# Designing a minibinder against the antibiotic biosynthesis monooxygenase of Gaiella occulta

The surface covered here was a mixed one. Greasy side chains from a helix, a loop and a strand formed its nonpolar part, and acidic and basic residues lay among them. The target was an antibiotic biosynthesis monooxygenase from Gaiella occulta, and the binder was a minibinder of 94 residues. All structures and outcomes below were computed; no experiment has yet checked any of them.

Target sequence: MQALEMARFRVAPERVTEMREKRKVALEALRGEFPGLVSEQLVRLDERTWMDLIVWDTRETADTAAERAPQIPEAAAYFGALDEVVAMEHGEVVHSG

Starting design: EEEEEEEEEKKKEIKKLLKIHEKLVKAMLKVILEKKEEEGEDVEEEKEVANTAIALKYYFSSLASSGRAPPEEILERLKEELREMIEFLDELLQ

Modelled complex:
Amino acid sequence: MQALEMARFRVAPERVTEMREKRKVALEALRGEFPGLVSEQLVRLDERTWMDLIVWDTRETADTAAERAPQIPEAAAYFGALDEVVAMEHGEVVHSG
Amino acid sequence: EEEEEEEEEKKKEIKKLLKIHEKLVKAMLKVILEKKEEEGEDVEEEKEVANTAIALKYYFSSLASSGRAPPEEILERLKEELREMIEFLDELLQ
């Protein structure tokens, strides 16, 4: 059963270009490391608040990726480009339309 | 009963240590910036260490809030990370 990773974060408007570039590089590295990365969406909630939505093929893959990401330089650099991660949660996808 | 109190005490300790971790990350970033601007040093390697620490803080916070790992395991890993961050700061300040 698929898992949804939900990360809500803040980034100053002047850092958005850097964030977007580093996110792209991080996702390329994550896809290379984890074939189970199914899809990704980046959502803007307000001027400074965004949400990262990543679907993983299994909860096990999602958990493994979360554990290993700090040691993947591209992924860690993405976190370093953010002002704050407000929340990071995982959920089970029980329905998709 | 007594096991529930011990687990709750460990969860409180985790929250405390995460606040300390945040302060250490800020200290690391401040010293790294000073070395770059005032001493003209190449700090790319130091930035990578700081980035890893930032990512680990969010990972431990997520583990704690989700209940995916026992609090004792999270405490052990978090204490080791804090020790490594202090050693790194000590090296930076020499």

The nonpolar part of the target included A76, A77 and F79 on a helix, P70 in a loop, and V85 and M88 on a strand. The charged residues included E18, K22, D63 and E84. The binder met this surface mainly with its second helix. Its N51 lay on A76 and A77, its I54 on F79, its A55 and L56 on P70, and its Y59 on A66 and E67. In the loop after that helix, R68 formed a salt bridge with D63.

Each step below was compared with the current lead, which at first was the starting design.

## 1. I to V at position 54

The mutation I to V at position 54, in the second helix, had a negative predicted effect, so the starting design remained the current lead. I54 had packed against the target's F79, and V54 still did. Valine is one carbon smaller, so a slightly poorer fill beside the phenylalanine may explain the loss.

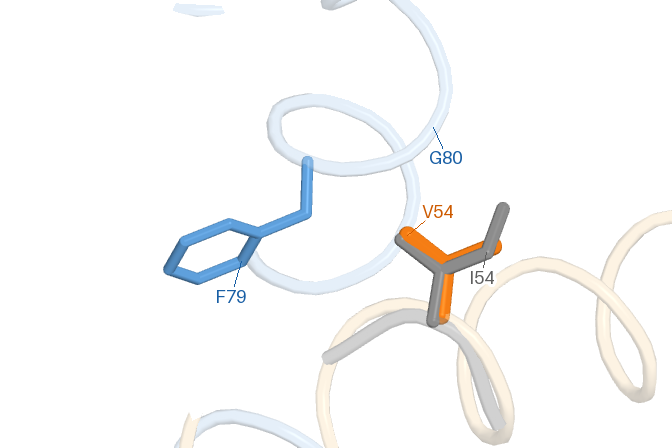
Close-up of I to V at position 54, with the old side chain in gray, the new one in orange and the target's F79 and G80 in blue. Only one of the repeated predictions is pictured each time, with dashes for its possible hydrogen bonds; some don't hold up in repeat predictions, and the text doesn't count them.

## 2. N to G at position 51

With N to G at position 51, in the second helix, the design was expected to be a stronger binder, and it became the current lead. N51 had packed on the target's A76 and A77; G51 only grazed A76, F79 and G80. The whole binder settled differently. Its K26 gained a salt bridge with E84 and its L33 met R15, while Y58 lost F79 and a hydrogen bond to the backbone of V85. Losing a side chain here probably made room for the new placement.

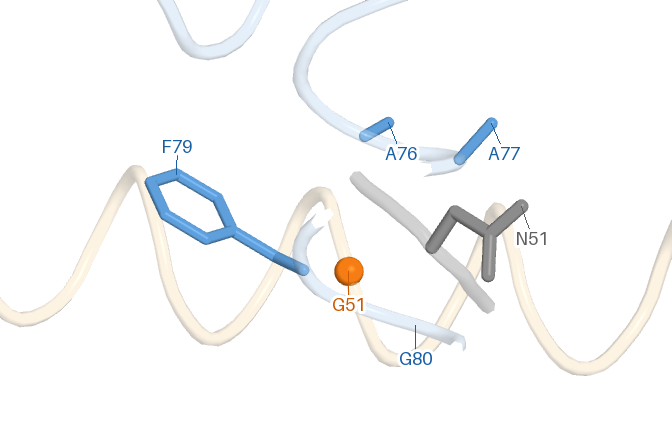
Close-up of N to G at position 51, with the target's A76, A77, F79 and G80.

## 3. E to T at position 4 and Y to V at position 58

These two mutations, E to T at position 4 in the first helix and Y to V at position 58 in the second, left predicted binding about level, and the current lead was kept. Position 4 had no steady contact before or after. Y58 had packed on the target's V85 and M88, whereas the smaller V58 kept only M88. Contacts from K26 to E84, L33 to R15 and K47 to G80 also disappeared, so the contacts do not explain why so little changed.

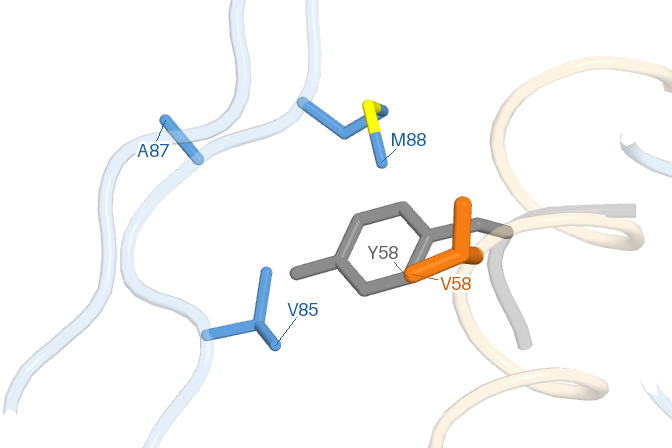
Close-up of Y to V at position 58, with the target's V85, A87 and M88.

## 4. K to L at position 26 and L to F at position 56

Swapping K to L at position 26, in the first helix, and L to F at position 56, in the second, brought no clear predicted change; the current lead stayed. L26 still packed on the target's E84 but, being uncharged, could not keep the salt bridge K26 had made. F56 remained on P70, as L56 had been. Nearby, Y58 exchanged V85 for E5 and F79. Perhaps these gains offset the lost charge pair, though the two mutations cannot be separated.

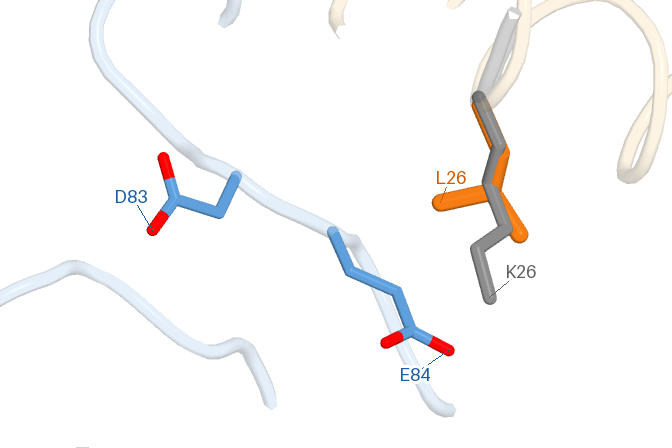
Close-up of K to L at position 26, with the target's D83 and E84.

## 5. L to I at position 33 and I to P at position 54

The pair L to I at position 33, in the first helix, and I to P at position 54, in the second, had a strongly negative predicted effect, and the current lead was unchanged. L33 had packed on the target's R15, and I54 on F79 and V85. For the new pair, the model could not place the binder reliably, so no contacts can be compared. Proline commonly disrupts helices, which makes it a likely suspect, but the pair was never split.

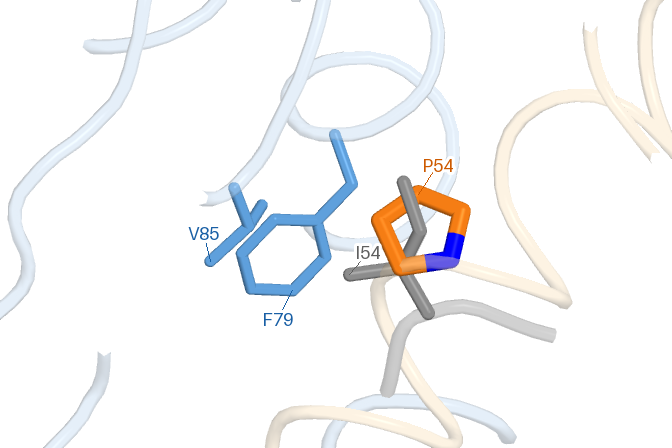
Close-up of I to P at position 54, with the target's F79 and V85.

## 6. Y to K at position 59

For Y to K at position 59, in the second helix, the predicted effect was close to neutral, and the mutation was not carried forward. Y59 had packed on the target's A66 and E67; K59 lay on E67 and P70. The binder's L63 and R68 both picked up contacts with E67, while T52 lost P70. Lysine's positive charge suits the acidic E67, which may have made up for the lost aromatic ring.

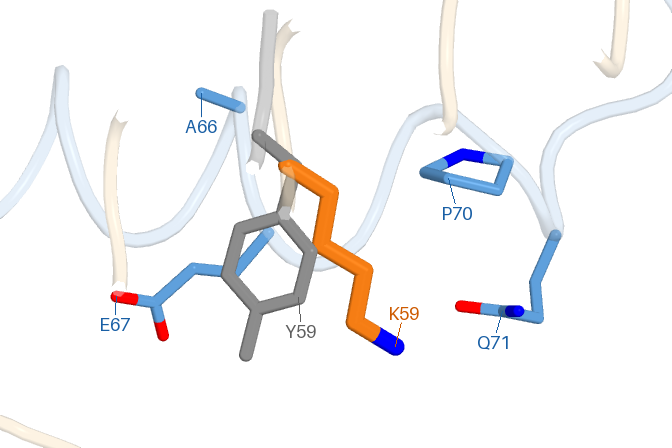
Close-up of Y to K at position 59, with the target's A66, E67, P70 and Q71.

## 7. L to Y at position 29 and E to Q at position 44

Together, L to Y at position 29, in the first helix, and E to Q at position 44, in the second, were expected to give a much weaker binder, and the current lead held. Position 29 made only light contact with the target either way. E44 had formed a salt bridge with K22; Q44 kept a hydrogen bond to it. The binder's K47 also lost its salt bridge with E18, and L33 lost R15. Weaker charge pairing may have contributed, but this pair alone could not say which mutation mattered more.

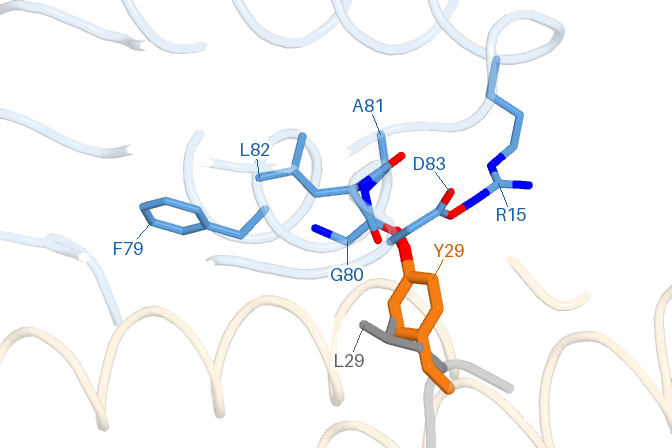
Close-up of L to Y at position 29, with the target's R15, F79, G80, A81, L82 and D83.

## 8. E to Q at position 44

Tried alone, E to Q at position 44 had a negative predicted effect, smaller than that of the previous pair, and the current lead stayed in place. E44 sat between opposites, paired with the target's K22 but close to the like-charged E18. Q44 relieved that repulsion, yet had only a hydrogen bond to offer K22. The lost salt bridge apparently counted for more.

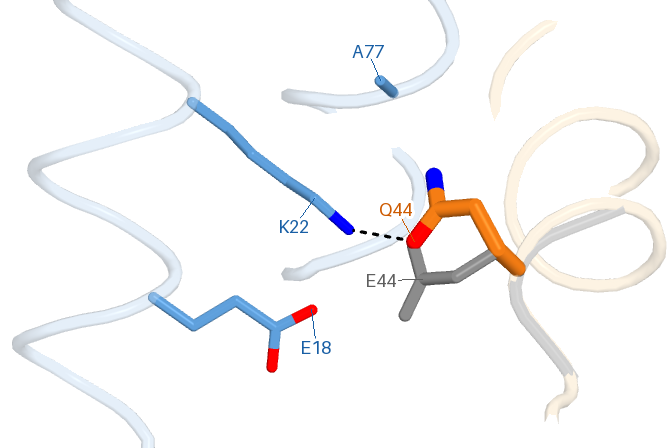
Close-up of E to Q at position 44, with the target's E18, K22 and A77.

## 9. E to A at position 22 and K to L at position 47

With E to A at position 22, in the first helix, and K to L at position 47, in the second, a much weaker binder was expected, so neither was kept. E22 had faced the like-charged E84 of the target, and A22 touched nothing steadily. K47 had bridged to E18 and packed on G80; L47 made only loose contact with R15, E18, A76 and G80. Leucine cannot pair with E18, a plausible reason for the loss, though the mutations came together.

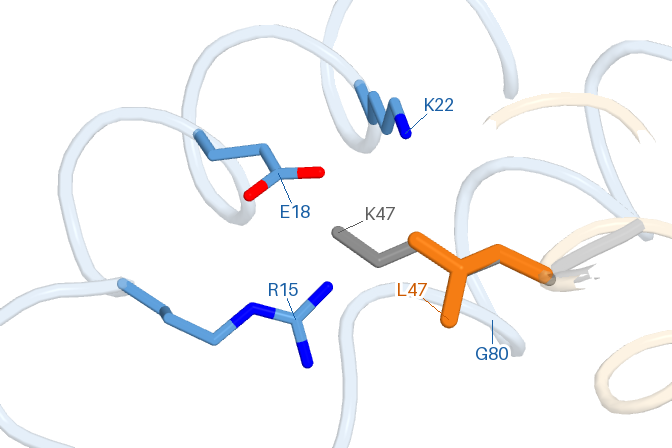
Close-up of K to L at position 47, with the target's R15, E18, K22 and G80.

## 10. R to Y at position 68

The mutation R to Y at position 68, in the loop after the second helix, was predicted to weaken binding, and the current lead was retained. R68 had packed on the target's D63 and formed a salt bridge with it. Y68 only brushed D63. Tyrosine carries no positive charge to answer the aspartate, which probably accounts for the drop.

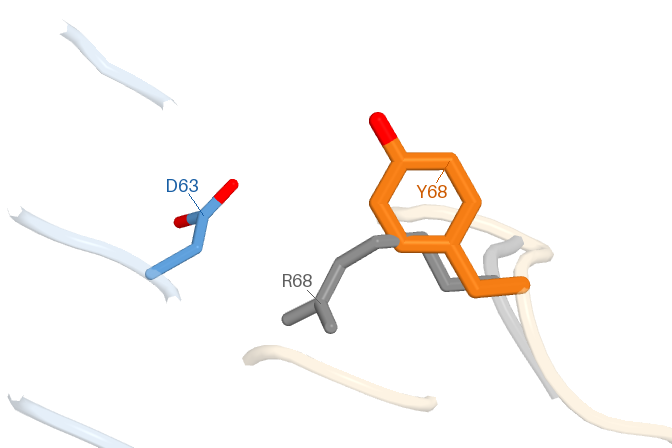
Close-up of R to Y at position 68, with the target's D63.

## 11. E to S at position 22 and S to M at position 61

Combining E to S at position 22, in the first helix, with S to M at position 61, in the second, had a positive predicted effect, and the pair became the current lead. S22 no longer placed a negative charge near the target's E84. M61 packed on M88, where S61 had touched nothing steadily. The binder's K57 also reached M88, L29 reached D83, and Y58 exchanged V85 for F79. Less repulsion and more nonpolar contact both fit the gain, but their shares are unknown.

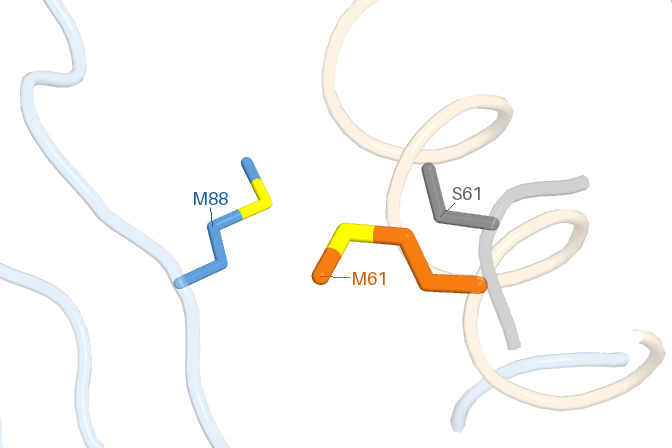
Close-up of S to M at position 61, with the target's M88.

## 12. G to N at position 51

Restoring the original residue, G to N at position 51, was expected to make a much weaker binder, and G51 stayed in the current lead. N51 again packed on the target's A76 and A77, and the binder shifted. K26 lost its contacts with E84, including the salt bridge, and L29 lost G80, although S65 gained a hydrogen bond to the backbone of M88. As in step 2, the larger side chain seemed to be at odds with the favored placement.

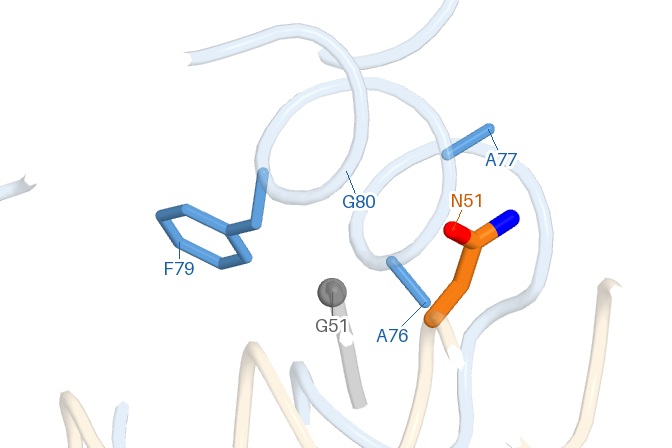
Close-up of G to N at position 51, with the target's A76, A77, F79 and G80.

## 13. A to M at position 55

Going from A to M at position 55, in the second helix, made little predicted difference, and the current lead was kept. A55 had packed on the target's A69, P70 and F79; the longer M55 added A75 and A76. T52 and Y58 gained hydrogen bonds to the backbones of P70 and V85, but K26 let go of E84 and L29 of G80. The extra nonpolar contact was perhaps cancelled by those losses.

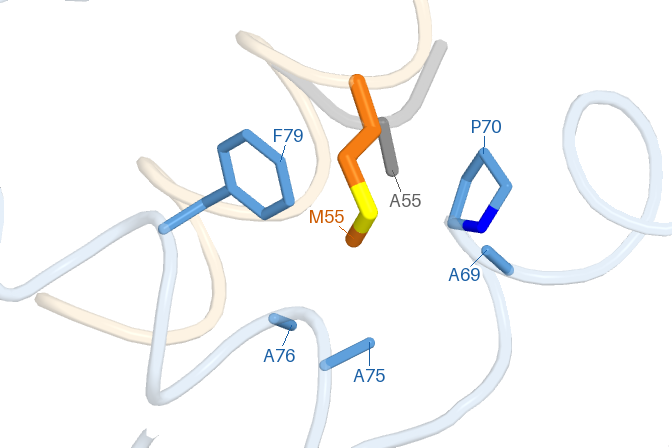
Close-up of A to M at position 55, with the target's A69, P70, A75, A76 and F79.

## 14. Y to K at position 59

Tested again on the newer lead, Y to K at position 59 was once more predicted to be roughly neutral, and Y59 remained. The exchange matched step 6: A66 was given up, E67 kept and P70 gained. L63 and R68 again moved onto E67, and T52 again lost P70. Lysine's attraction to E67 may have balanced the lost ring here too.

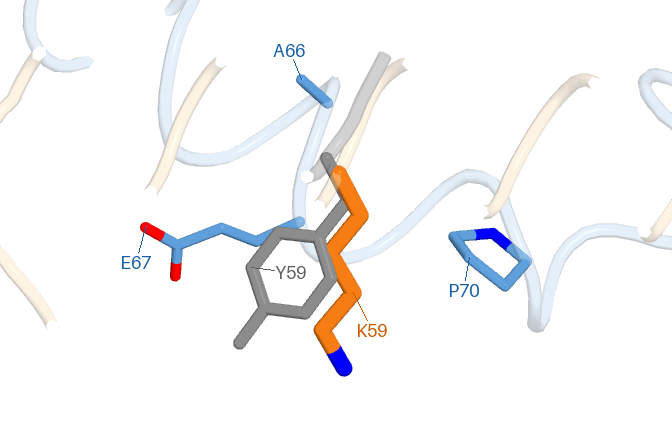
Close-up of Y to K at position 59, with the target's A66, E67 and P70.

## 15. K to L at position 47

On its own, K to L at position 47 had a strongly negative predicted effect, and the current lead kept its lysine. The salt bridge with the target's E18 was gone, and L47 only skimmed R15 and G80. New hydrogen bonds from K57 to the backbone of V85 and from Y58 to E5 did not rescue the design. The missing positive charge beside E18 is the likeliest cause, as it was in step 9.

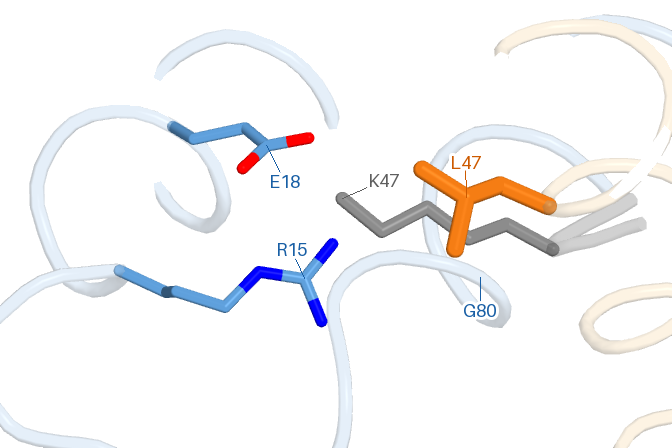
Close-up of K to L at position 47, with the target's R15, E18 and G80.

## 16. K to R at position 57 and S to R at position 66

Introducing K to R at position 57 and S to R at position 66, both in the second helix, was expected to give a weaker binder, so the current lead stood. R57 packed on the target's M88 just as K57 had. S66 had barely met R59 and D63; R66 formed a salt bridge with D63 but also crowded the like-charged R59. That repulsion may have outweighed the new bridge, though the pair was not separated.

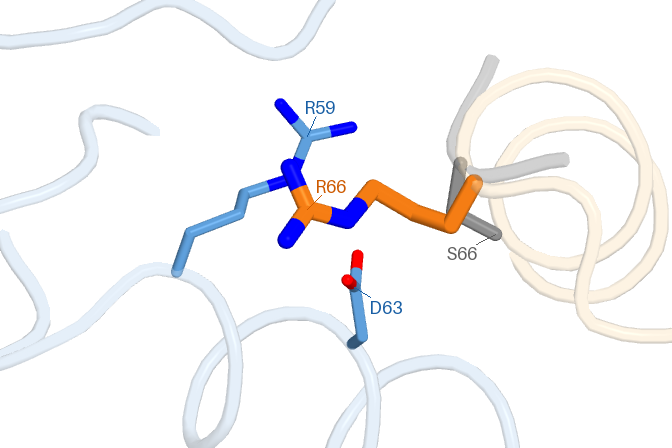
Close-up of S to R at position 66, with the target's R59 and D63.

## 17. A to L at position 64

Replacing A with L at position 64, in the second helix, left predicted binding essentially unchanged, and the current lead was retained. Neither A64 nor L64 had a steady contact with the target. A larger nonpolar side chain has little to offer where it meets no partner, which fits the flat result.

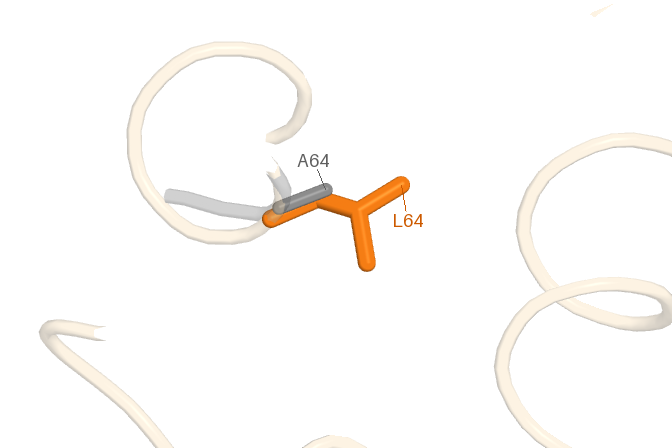
Close-up of A to L at position 64, with no target residue close enough to be drawn.

## 18. G to N at position 51 and I to V at position 54

The double mutation G to N at position 51 and I to V at position 54 was expected to be a much weaker binder, and it was not adopted. N51 packed on the target's A76, while V54 kept F79 and exchanged V85 for G80. The binder shifted again, and K26 lost E84. N51 alone had brought a similarly large drop in step 12, so it may account for much of this one; any share owed to V54 is unclear.

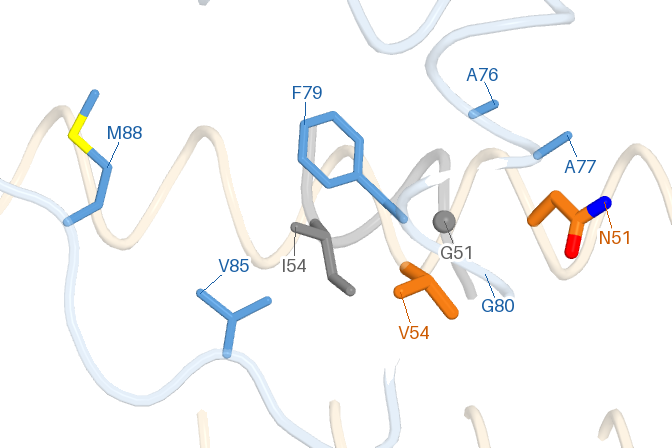
Close-up of G to N at position 51 and I to V at position 54, with the target's A76, A77, F79, G80, V85 and M88.

## The final design

The best design was the lead from step 11, carrying G51, S22 and M61. It was predicted to bind far more strongly than the starting design.

Final design: EEEEEEEEEKKKEIKKLLKIHSKLVKAMLKVILEKKEEEGEDVEEEKEVAGTAIALKYYFMSLASSGRAPPEEILERLKEELREMIEFLDELLQ

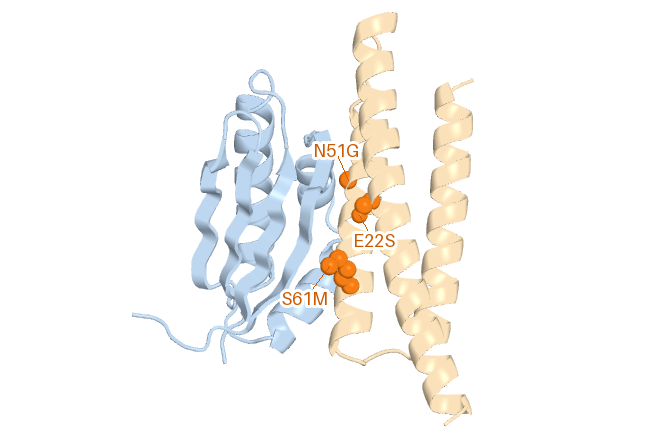
The whole final complex, with the target in pale blue, the binder in pale orange and the side chains that differ from the start as orange spheres.

## What this target wants from a binder

The predictions favor a second helix that carries most of the interface. Position 51 calls for glycine: asparagine touched more of A76 and A77, yet was predicted to be worse each time the two were compared. Position 47 needs a positive charge for E18, and position 44 a negative one for K22. Position 54 favors isoleucine against F79 and V85; valine looked worse alone, and proline failed in a pair.

Methionine at position 61 suits M88, and serine at position 22 avoids repulsion from E84, but these two arrived together and their shares remain open. Arginine at position 68 was favored over tyrosine near D63, although that contact is not part of the final modelled interface, where S62 bonds to D63 instead.

Positions 55, 59 and 64 tolerated the changes tried. The salt bridge between K26 and E84 also seems dispensable, since several variants lost it without a clear predicted cost. What to avoid is uncharged side chains at positions 44 and 47, bulk at position 51, and, more tentatively, arginine at position 66 near R59. Counting contacts is not enough: how the whole binder settles appears to matter as well.